Fitting a minibinder to a glutamine amidotransferase domain

This site poses a problem of mixed chemistry. Its exposed leucines and isoleucines lie among lysine, arginine, glutamate and glutamine side chains, so a binder has to cover greasy surface while accommodating polar groups that would otherwise sit in water. The site consists mostly of one helix and a neighbouring loop, and the target is a bacterial glutamine amidotransferase domain-containing protein.

Target sequence: MSSKERKAMKLGILLTDHVMDKLRVKHGDMADFYEYIFDKVDSSISLKIFEVVDGVYPKNIDECQGYLITGSRFSVYDEVDWIKRLKIFVLELYQLKKPLIGVCFGHQLIAQVLGGEAKEAESGWTVGNQTYNFAENLPWIKKDISSVKLLHSHKDQVTKLPPSAKLIASTEKVPIAMFYIENHIFSHQGHPEFTPDYVLDVATMRRKVLGGEVYRAAADNLKKQTPDNETVARWWVNFFRSNTQQGE

Starting minibinder, 66 residues: GKLTYDQFIALMRAYLARVNGTPDPEKRKRMLDSARALVDDFLADNGPDGVGDLTYEEFKAWADAQ

Co-folded model of the target and the binder:
């Protein structure tokens, strides 16, 4: 019997936003997205949701084996108290070597806290599938990585890599799309927890802001291309499991 | 003078490295709990200019007491 096949693992989801009210009935909330995708790739993982956007944090950092910071409609440079507090918690997780994943906003936040930079992109909005071109393999993945596609929906991006980070992948529109720091931080701009249908519905609500050309390109992209959500979610699981073996 | 948010972050980073280097799990937990309490106080006292009510000397005295 392999301990890897039977080992339960508890992960903390640091929730930085909610699905917009109009879309929540159809799609569920952001916590539901993570519960679905983690259950799909490893049903032995349990999630604990911490609504850091509302000031709810773990009482003990060790109650979870690792943490994931979600996406948000906020920008990491917004002057709001919950973001300021979350930046300090990221520093705590980093210094104490707690395994941490950042997605979208979380990707940008990790970069900002650790000496990088996130800004509104000069290229504007990126919406739809982006193809990740890899410069090197991930340490917790045993085989060579082929390209993957992930769903994007953002106007901000990481513009300066933290000094301690290793750039793993870029897309045509997102030069710093995926990076890692040592063995305890894994971070990327794209959303394995989103569906094409959700991204399209969000883009439809944002049509005026995106403009017709961007919206039509995104809609066509979402119809014709399929993201590699489960593949990347398995990389999440491999990342966290590789770190719990070292902490044991 | 009084610490800005960025100055507070820089000092807290050094303190948390010391926490990570402390081998006794119970002492590490107490050091973390103390740090979180200080963060709560600092953010609660943070003024409109992003400057808290804590000085470098007060931070150092607190850190040395841990």
């Amino acid at each position: 019997m392999s301990s890897k096949e039977r080992k339960a693992m508890k992960l903390g989801i640091l929730l930085t936003d909610h699905v917009m009210d109009k879309l929540r009935v159809k799609h569920g909330d952001m916590a539901d997205f993570y519960e679905y995708i983690f259950d799909k790739v490893d049903s032995s993982i349990s999630l604990k949701i911490f609504e850091v956007v509302d000031g709810v944090y773990p009482k003990n950092i060790d109650e979870c084996q690792g943490y994931l910071i979600t996406g948000s409609r906020f920008s990491v440079y917004d002057e709001v108290d919950w973001i300021k507090r979350l930046k300090i918690f990221v520093l705590e997780l980093y210094q104490l070597k707690k395994p941490l994943i950042g997605v979208c906003f979380g990707h940008q936040l990790i970069a900002q806290v650790l000496g990088g930079e996130a800004k509104e992109a000069e290229s504007g909005w990126t919406v739809g599938n982006q193809t990740y071109n890899f410069a090197e393999n991930l340490p917790w993945i045993k085989k060579d990585i082929s390209s993957v596609k992930l769903l994007h929906s953002h106007k901000d991006q990481v513009t300066k890599l933290p000094p301690s980070a290793k750039l793993i992948a870029s897309t045509e529109k997102v030069p710093i799309a995926m990076f890692y720091i040592e063995n305890h931080i894994f971070s990327h701009q794209g959303h394995p927890e989103f569906t094409p249908d959700y991204v399209l519905d969000v883009a439809t609500m944002r049509r005026k802001v995106l403009g017709g050309e961007v919206y039509r390109a995104a809609a066509d992209n979402l119809k014709k291309q399929t993201p590699d959500n489960e593949t990347v979610a398995r990389w999440w699981v491999n990342f966290f499991r590789s770190n719990t073996q070292q902490g044991e | 003078g009084k610490l800005t948010y960025d100055q507070f972050i820089a000092l807290m980073r050094a303190y948390l490295a010391r926490v990570n280097g402390t081998p006794d799990p119970e002492k590490r937990k107490r050091m973390l709990d103390s740090a979180r309490a200080l963060v709560d106080d600092f953010l609660a006292d943070n003024g409109p200019d992003g400057v808290g009510d804590l000085t470098y000397e007060e931070f150092k005295a607190w850190a040395d007491a841990q």

All the structures and binding effects described here are computed predictions, and none comes from a laboratory measurement.

The starting binder lays two helices against the site. Its first helix follows the target from K84 to L96, while its second adds nonpolar contacts and salt bridges, from R36 to target E92 and from D40 to target R85. Each round makes one or more replacements in the incumbent, meaning the best design so far, and compares the variant with it.

In round 1, the combination of N20->I, V39->M and D40->N is worth a look, because it is predicted to impair binding severely. In the incumbent, N20 on the first helix hydrogen bonds to the backbone of target Q95, while on the second V39 rests against target I88 and D40 pairs with target R85. The variant cannot be placed reliably on the target. Isoleucine's side chain cannot make that hydrogen bond, methionine needs more room and asparagine lacks the charge, so any of them could be responsible. The starting design stays.

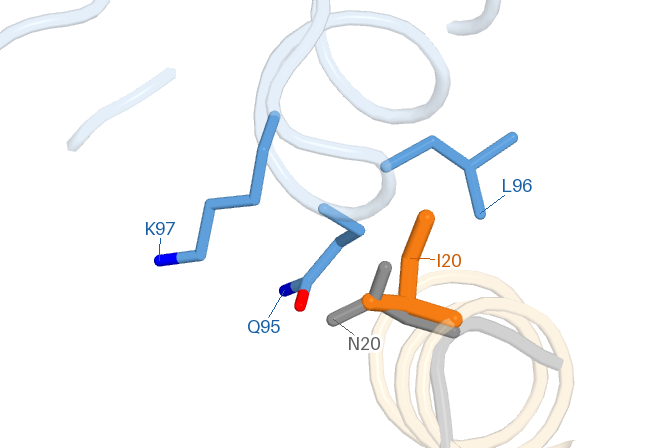
N20->I is overlaid on the earlier design's pose, with the old side chain in gray, the new one in orange and target Q95, L96 and K97 in blue. Only one of the repeated predictions is pictured each time, with dashes for its possible hydrogen bonds; some don't hold up in repeat predictions, and the text doesn't count them.

Round 2 combines N20->M, L32->Y and L43->Q, and the computed verdict is much weaker binding than the incumbent's. Position 20 again gives up its amide. On the second helix, L32 lies against target E92 and L96, and L43 against target R85, so the variant puts a bulkier side chain in one spot and a more polar one in the other. No dependable complex emerges, and the three effects cannot be separated. All three replacements are dropped.

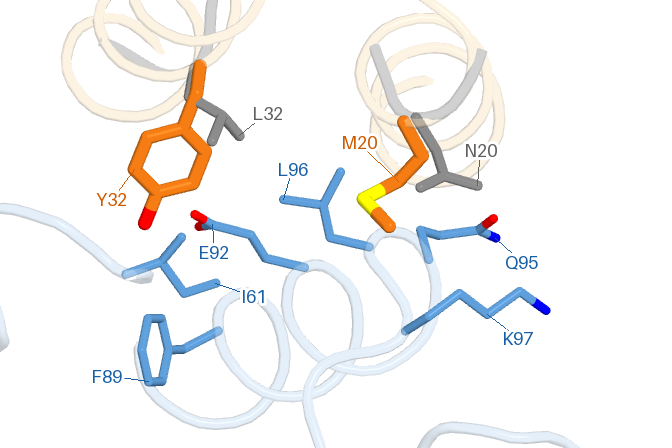
L32->Y and N20->M are overlaid on the earlier design's pose, near target I61, E92, Q95 and L96.

For round 3, let's talk about L16->F. It helps predicted binding greatly. From the binder's first helix, leucine touches target L91, E92 and Q95. Phenylalanine keeps these contacts and also reaches target I88, while binder I9 picks up target L91. The broad ring probably covers the nonpolar face of the target helix more completely, shielding it from water. This variant becomes the incumbent.

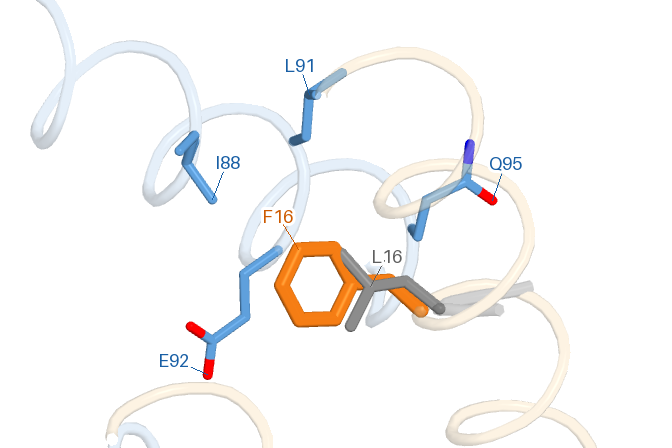
L16->F is shown with target I88, L91, E92 and Q95.

The bottom line on I9->F, in round 4, is that predicted binding is about the same. Isoleucine at this first-helix position meets target I88 and L91, whereas the ring meets K87, L91 and V113. Elsewhere, binder R13 loses touch with target Q95, binder L32 leaves target L96, and binder R36 comes close to the like charge of target R85. Gains and losses may cancel, and the incumbent stands.

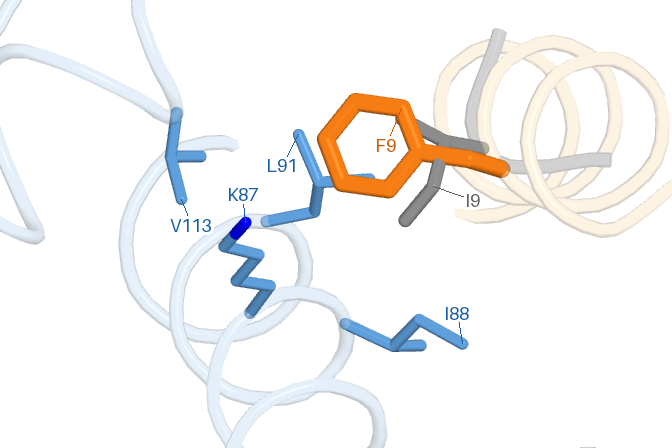
I9->F is shown with target K87, I88, L91 and V113.

Round 5 brings together I9->F, R13->N and K29->Q. Next to the incumbent, this variant is predicted to bind better. F9 again reaches target K87, L91 and V113. One turn along, R13 leans on target L91 and Q95, and the shorter asparagine keeps the L91 contact while hydrogen bonding to Q95. On the second helix, K29 only grazes target N60, but glutamine settles against it. Binder M12 also gains contact with target I88.

Since I9->F alone makes little difference, the gain presumably needs at least one of the other replacements, perhaps together with the ring. All three are carried forward.

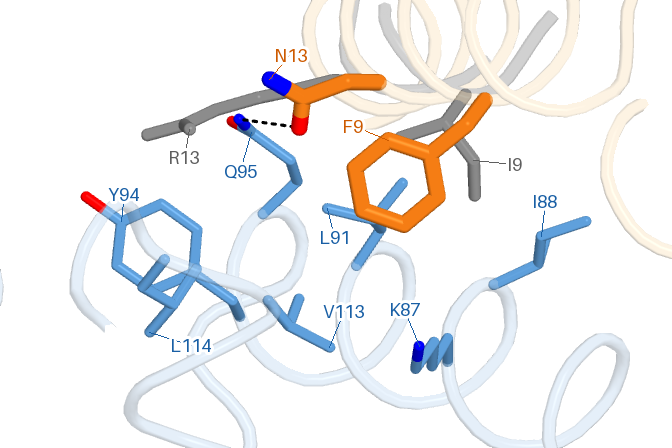
I9->F and R13->N are shown with target K87, I88, L91, Q95 and V113.

In round 6, N46->L in the binder is expected to raise affinity for the target. Position 46 sits in the loop after the second helix, where asparagine hardly reaches target K84. Leucine rests against it. Lysine is charged only at its tip, and the hydrocarbon stalk beneath is a reasonable partner for a nonpolar side chain, which may explain the gain. L46 joins the incumbent.

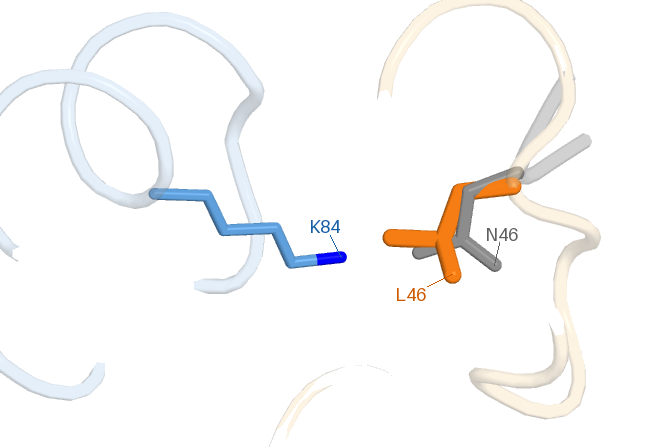
N46->L is shown with target K84.

Round 7's L32->E deserves a look, because it sharply impairs modelled binding. The incumbent's leucine lies against target E92, and with glutamate in its place no trustworthy bound arrangement is found. A likely cause is that one negative charge now faces another, just where binder R36 makes its salt bridge. L32 is retained.

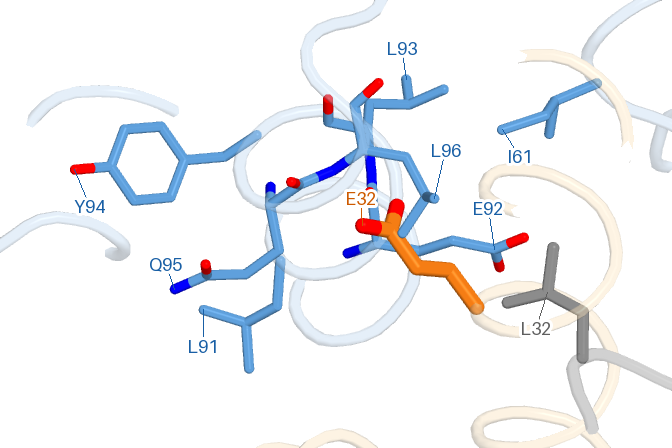
L32->E is overlaid on the earlier design's pose, near target I61, E92 and L96.

Round 8 makes the replacements Y5->Q, N13->S and F16->N, and the prediction is binding far weaker than the incumbent's. Y5, early in the first helix, covers target K84 and I88 and hydrogen bonds to the K84 backbone. N13 bonds to target Q95, and F16 spans the middle of the site. The variant has no convincing position on the target. Exchanging two rings for amides plausibly removes much of the packing, although the shorter serine could also contribute. None is kept.

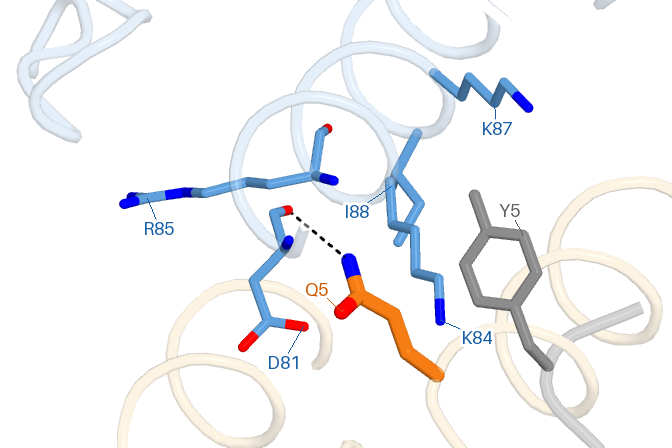
Y5->Q is shown with target D81, K84, R85, K87 and I88.

For round 9, let's consider N13->F. It hurts predicted binding badly. Asparagine touches target L91 and hydrogen bonds to target Q95. A ring might seem a good match for that leucine, but it cannot supply the bond and may be too wide for the space. Because the variant's placement is uncertain, this remains an inference. N13 stays.

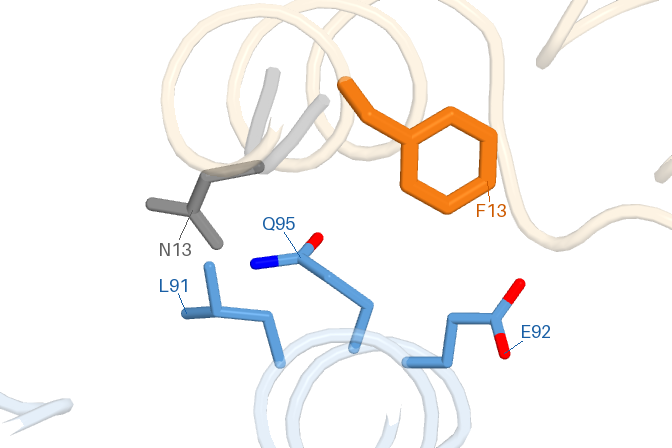
N13->F is shown with target L91, E92 and Q95.

The bottom line on round 10's L32->F is much poorer predicted binding. Phenylalanine touches target E92 just as leucine does, but binder R36 loses its hydrogen bond to the backbone of target K59. The larger side chain may disturb how the second helix sits beside the target loop, though the contacts alone hardly explain so large a drop. The incumbent keeps leucine.

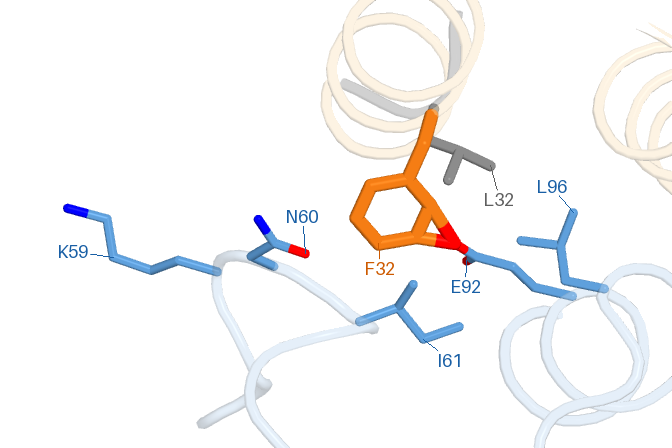
L32->F is shown with target K59, N60, I61, E92 and L96.

Round 11 tries F16->L, which restores the starting residue. Next to the incumbent, this variant is predicted to bind far worse. The ring's contacts run from target I88 to Q95, and without it the complex can no longer be modelled with confidence. This agrees with round 3 and suggests that the replacements adopted since then cannot compensate for the ring. F16 remains.

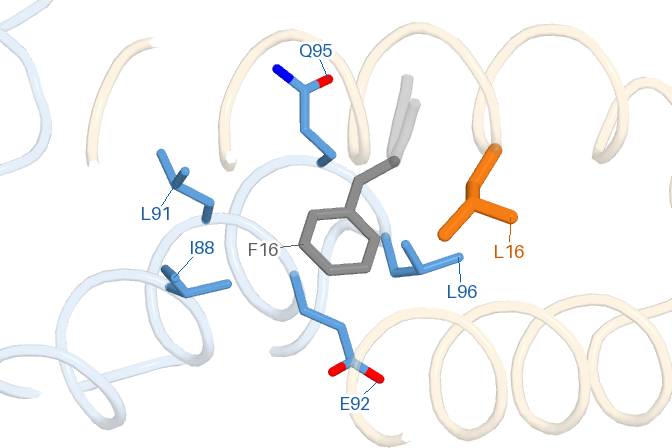
F16->L is overlaid on the earlier design's pose, near target I88, L91, E92 and Q95.

In round 12, N13->D in the binder is expected to lower affinity considerably. Aspartate has nearly the shape of asparagine and still hydrogen bonds to target Q95, but it loses contact with target L91. Binder Y5 also slips off target I88, and binder Q29 loses the hydrogen bond it makes to target N60 in the incumbent. A carboxylate is costly to pull out of water, which may make it a poor neighbour for the target's leucine. The replacement is set aside.

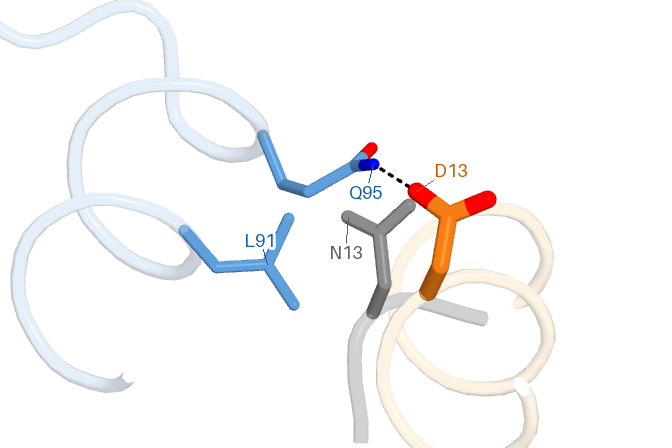
N13->D is shown with target L91 and Q95.

Round 13's F16->Y is worth a look, because it leaves predicted binding about where it is. Tyrosine meets target I88, L91, E92 and Q95, just as phenylalanine does. The shared ring appears to do the work, with the hydroxyl tolerated but adding no evident benefit. The incumbent is unchanged.

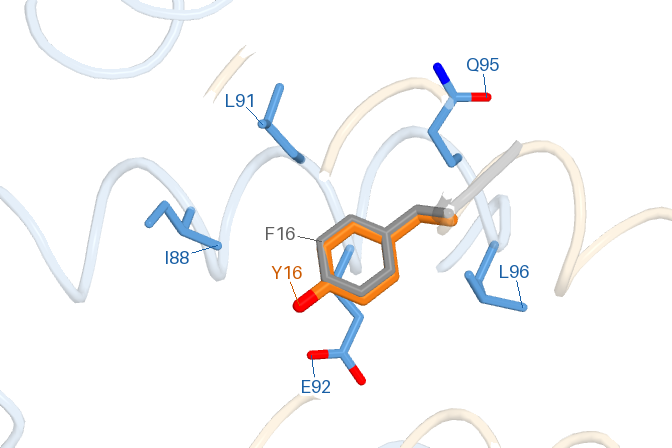
F16->Y is shown with target I88, L91, E92, Q95 and L96.

Round 14's replacement is F16->V, and the computed verdict is greatly weakened binding relative to the incumbent. Valine keeps target E92 and Q95 but falls short of I88 and L91, the ring's nonpolar partners. Binder F9 gains target I88 and binder L32 gains target L96, while Y5 and Q29 give up the same contacts as in round 12. Being hydrophobic is apparently not enough at position 16 without the reach of a ring, and F16 is kept.

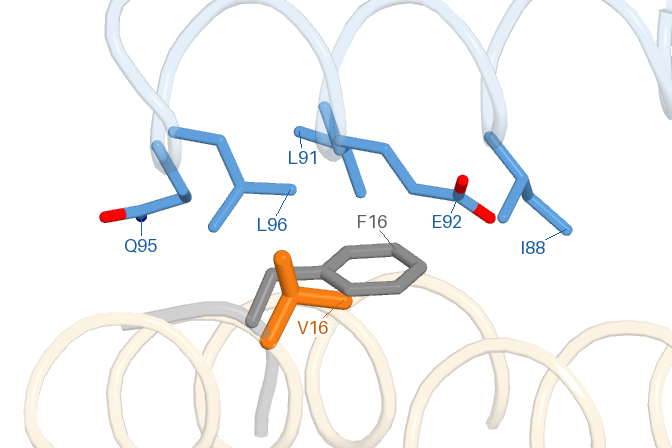
F16->V is shown with target I88, L91, E92, Q95 and L96.

For round 15, let's talk about R36->K. It makes little difference to predicted binding. From the second helix, arginine forms a salt bridge with target E92 and hydrogen bonds to the backbone of target P58 and K59. Lysine loses these and merely brushes target R85. The contacts do not explain this tolerance, although keeping a positive charge may help. R36 stays in the incumbent.

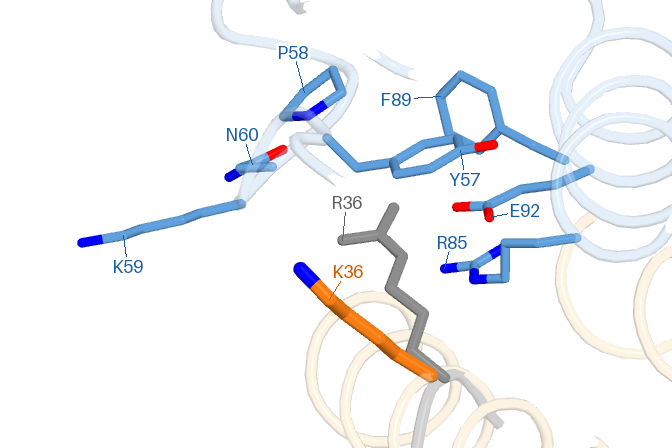
R36->K is shown with target P58, K59, R85 and E92.

The best design overall is the one from round 6, which carries I9->F, R13->N, L16->F, K29->Q and N46->L. It is predicted to bind far better than the starting design, and its interface is modelled with confidence.

Final sequence: GKLTYDQFFALMNAYFARVNGTPDPEKRQRMLDSARALVDDFLADLGPDGVGDLTYEEFKAWADAQ

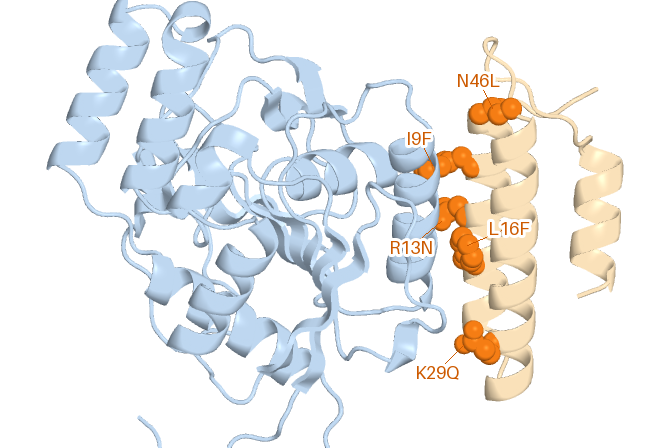
The whole final complex is shown with the target in pale blue, the binder in pale orange and the side chains that differ from the start as orange spheres.

The predictions favor, above all, an aromatic ring at binder position 16, lying across target I88, L91, E92 and Q95. Phenylalanine and tyrosine both serve, whereas leucine and valine fare much worse. They also favor leucine at binder position 46 against target K84, and leucine at 32 beside target E92, where both glutamate and the bulkier phenylalanine should be avoided. At binder position 13 they prefer a small neutral amide that touches target L91 and bonds to Q95 over either a ring or an acid. Binder F9 and Q29 are supported only as a group with N13.

Around this core, binder Y5, N20, V39, D40 and L43 supply packing and polar contacts that are prudent to keep, although each is replaced only in combination. Position 36 accepts arginine or lysine. In the models, this target suits a binder that covers the nonpolar face of its helix broadly and meets the polar edges with closely fitting side chains, without new negative charge beside target L91 or E92.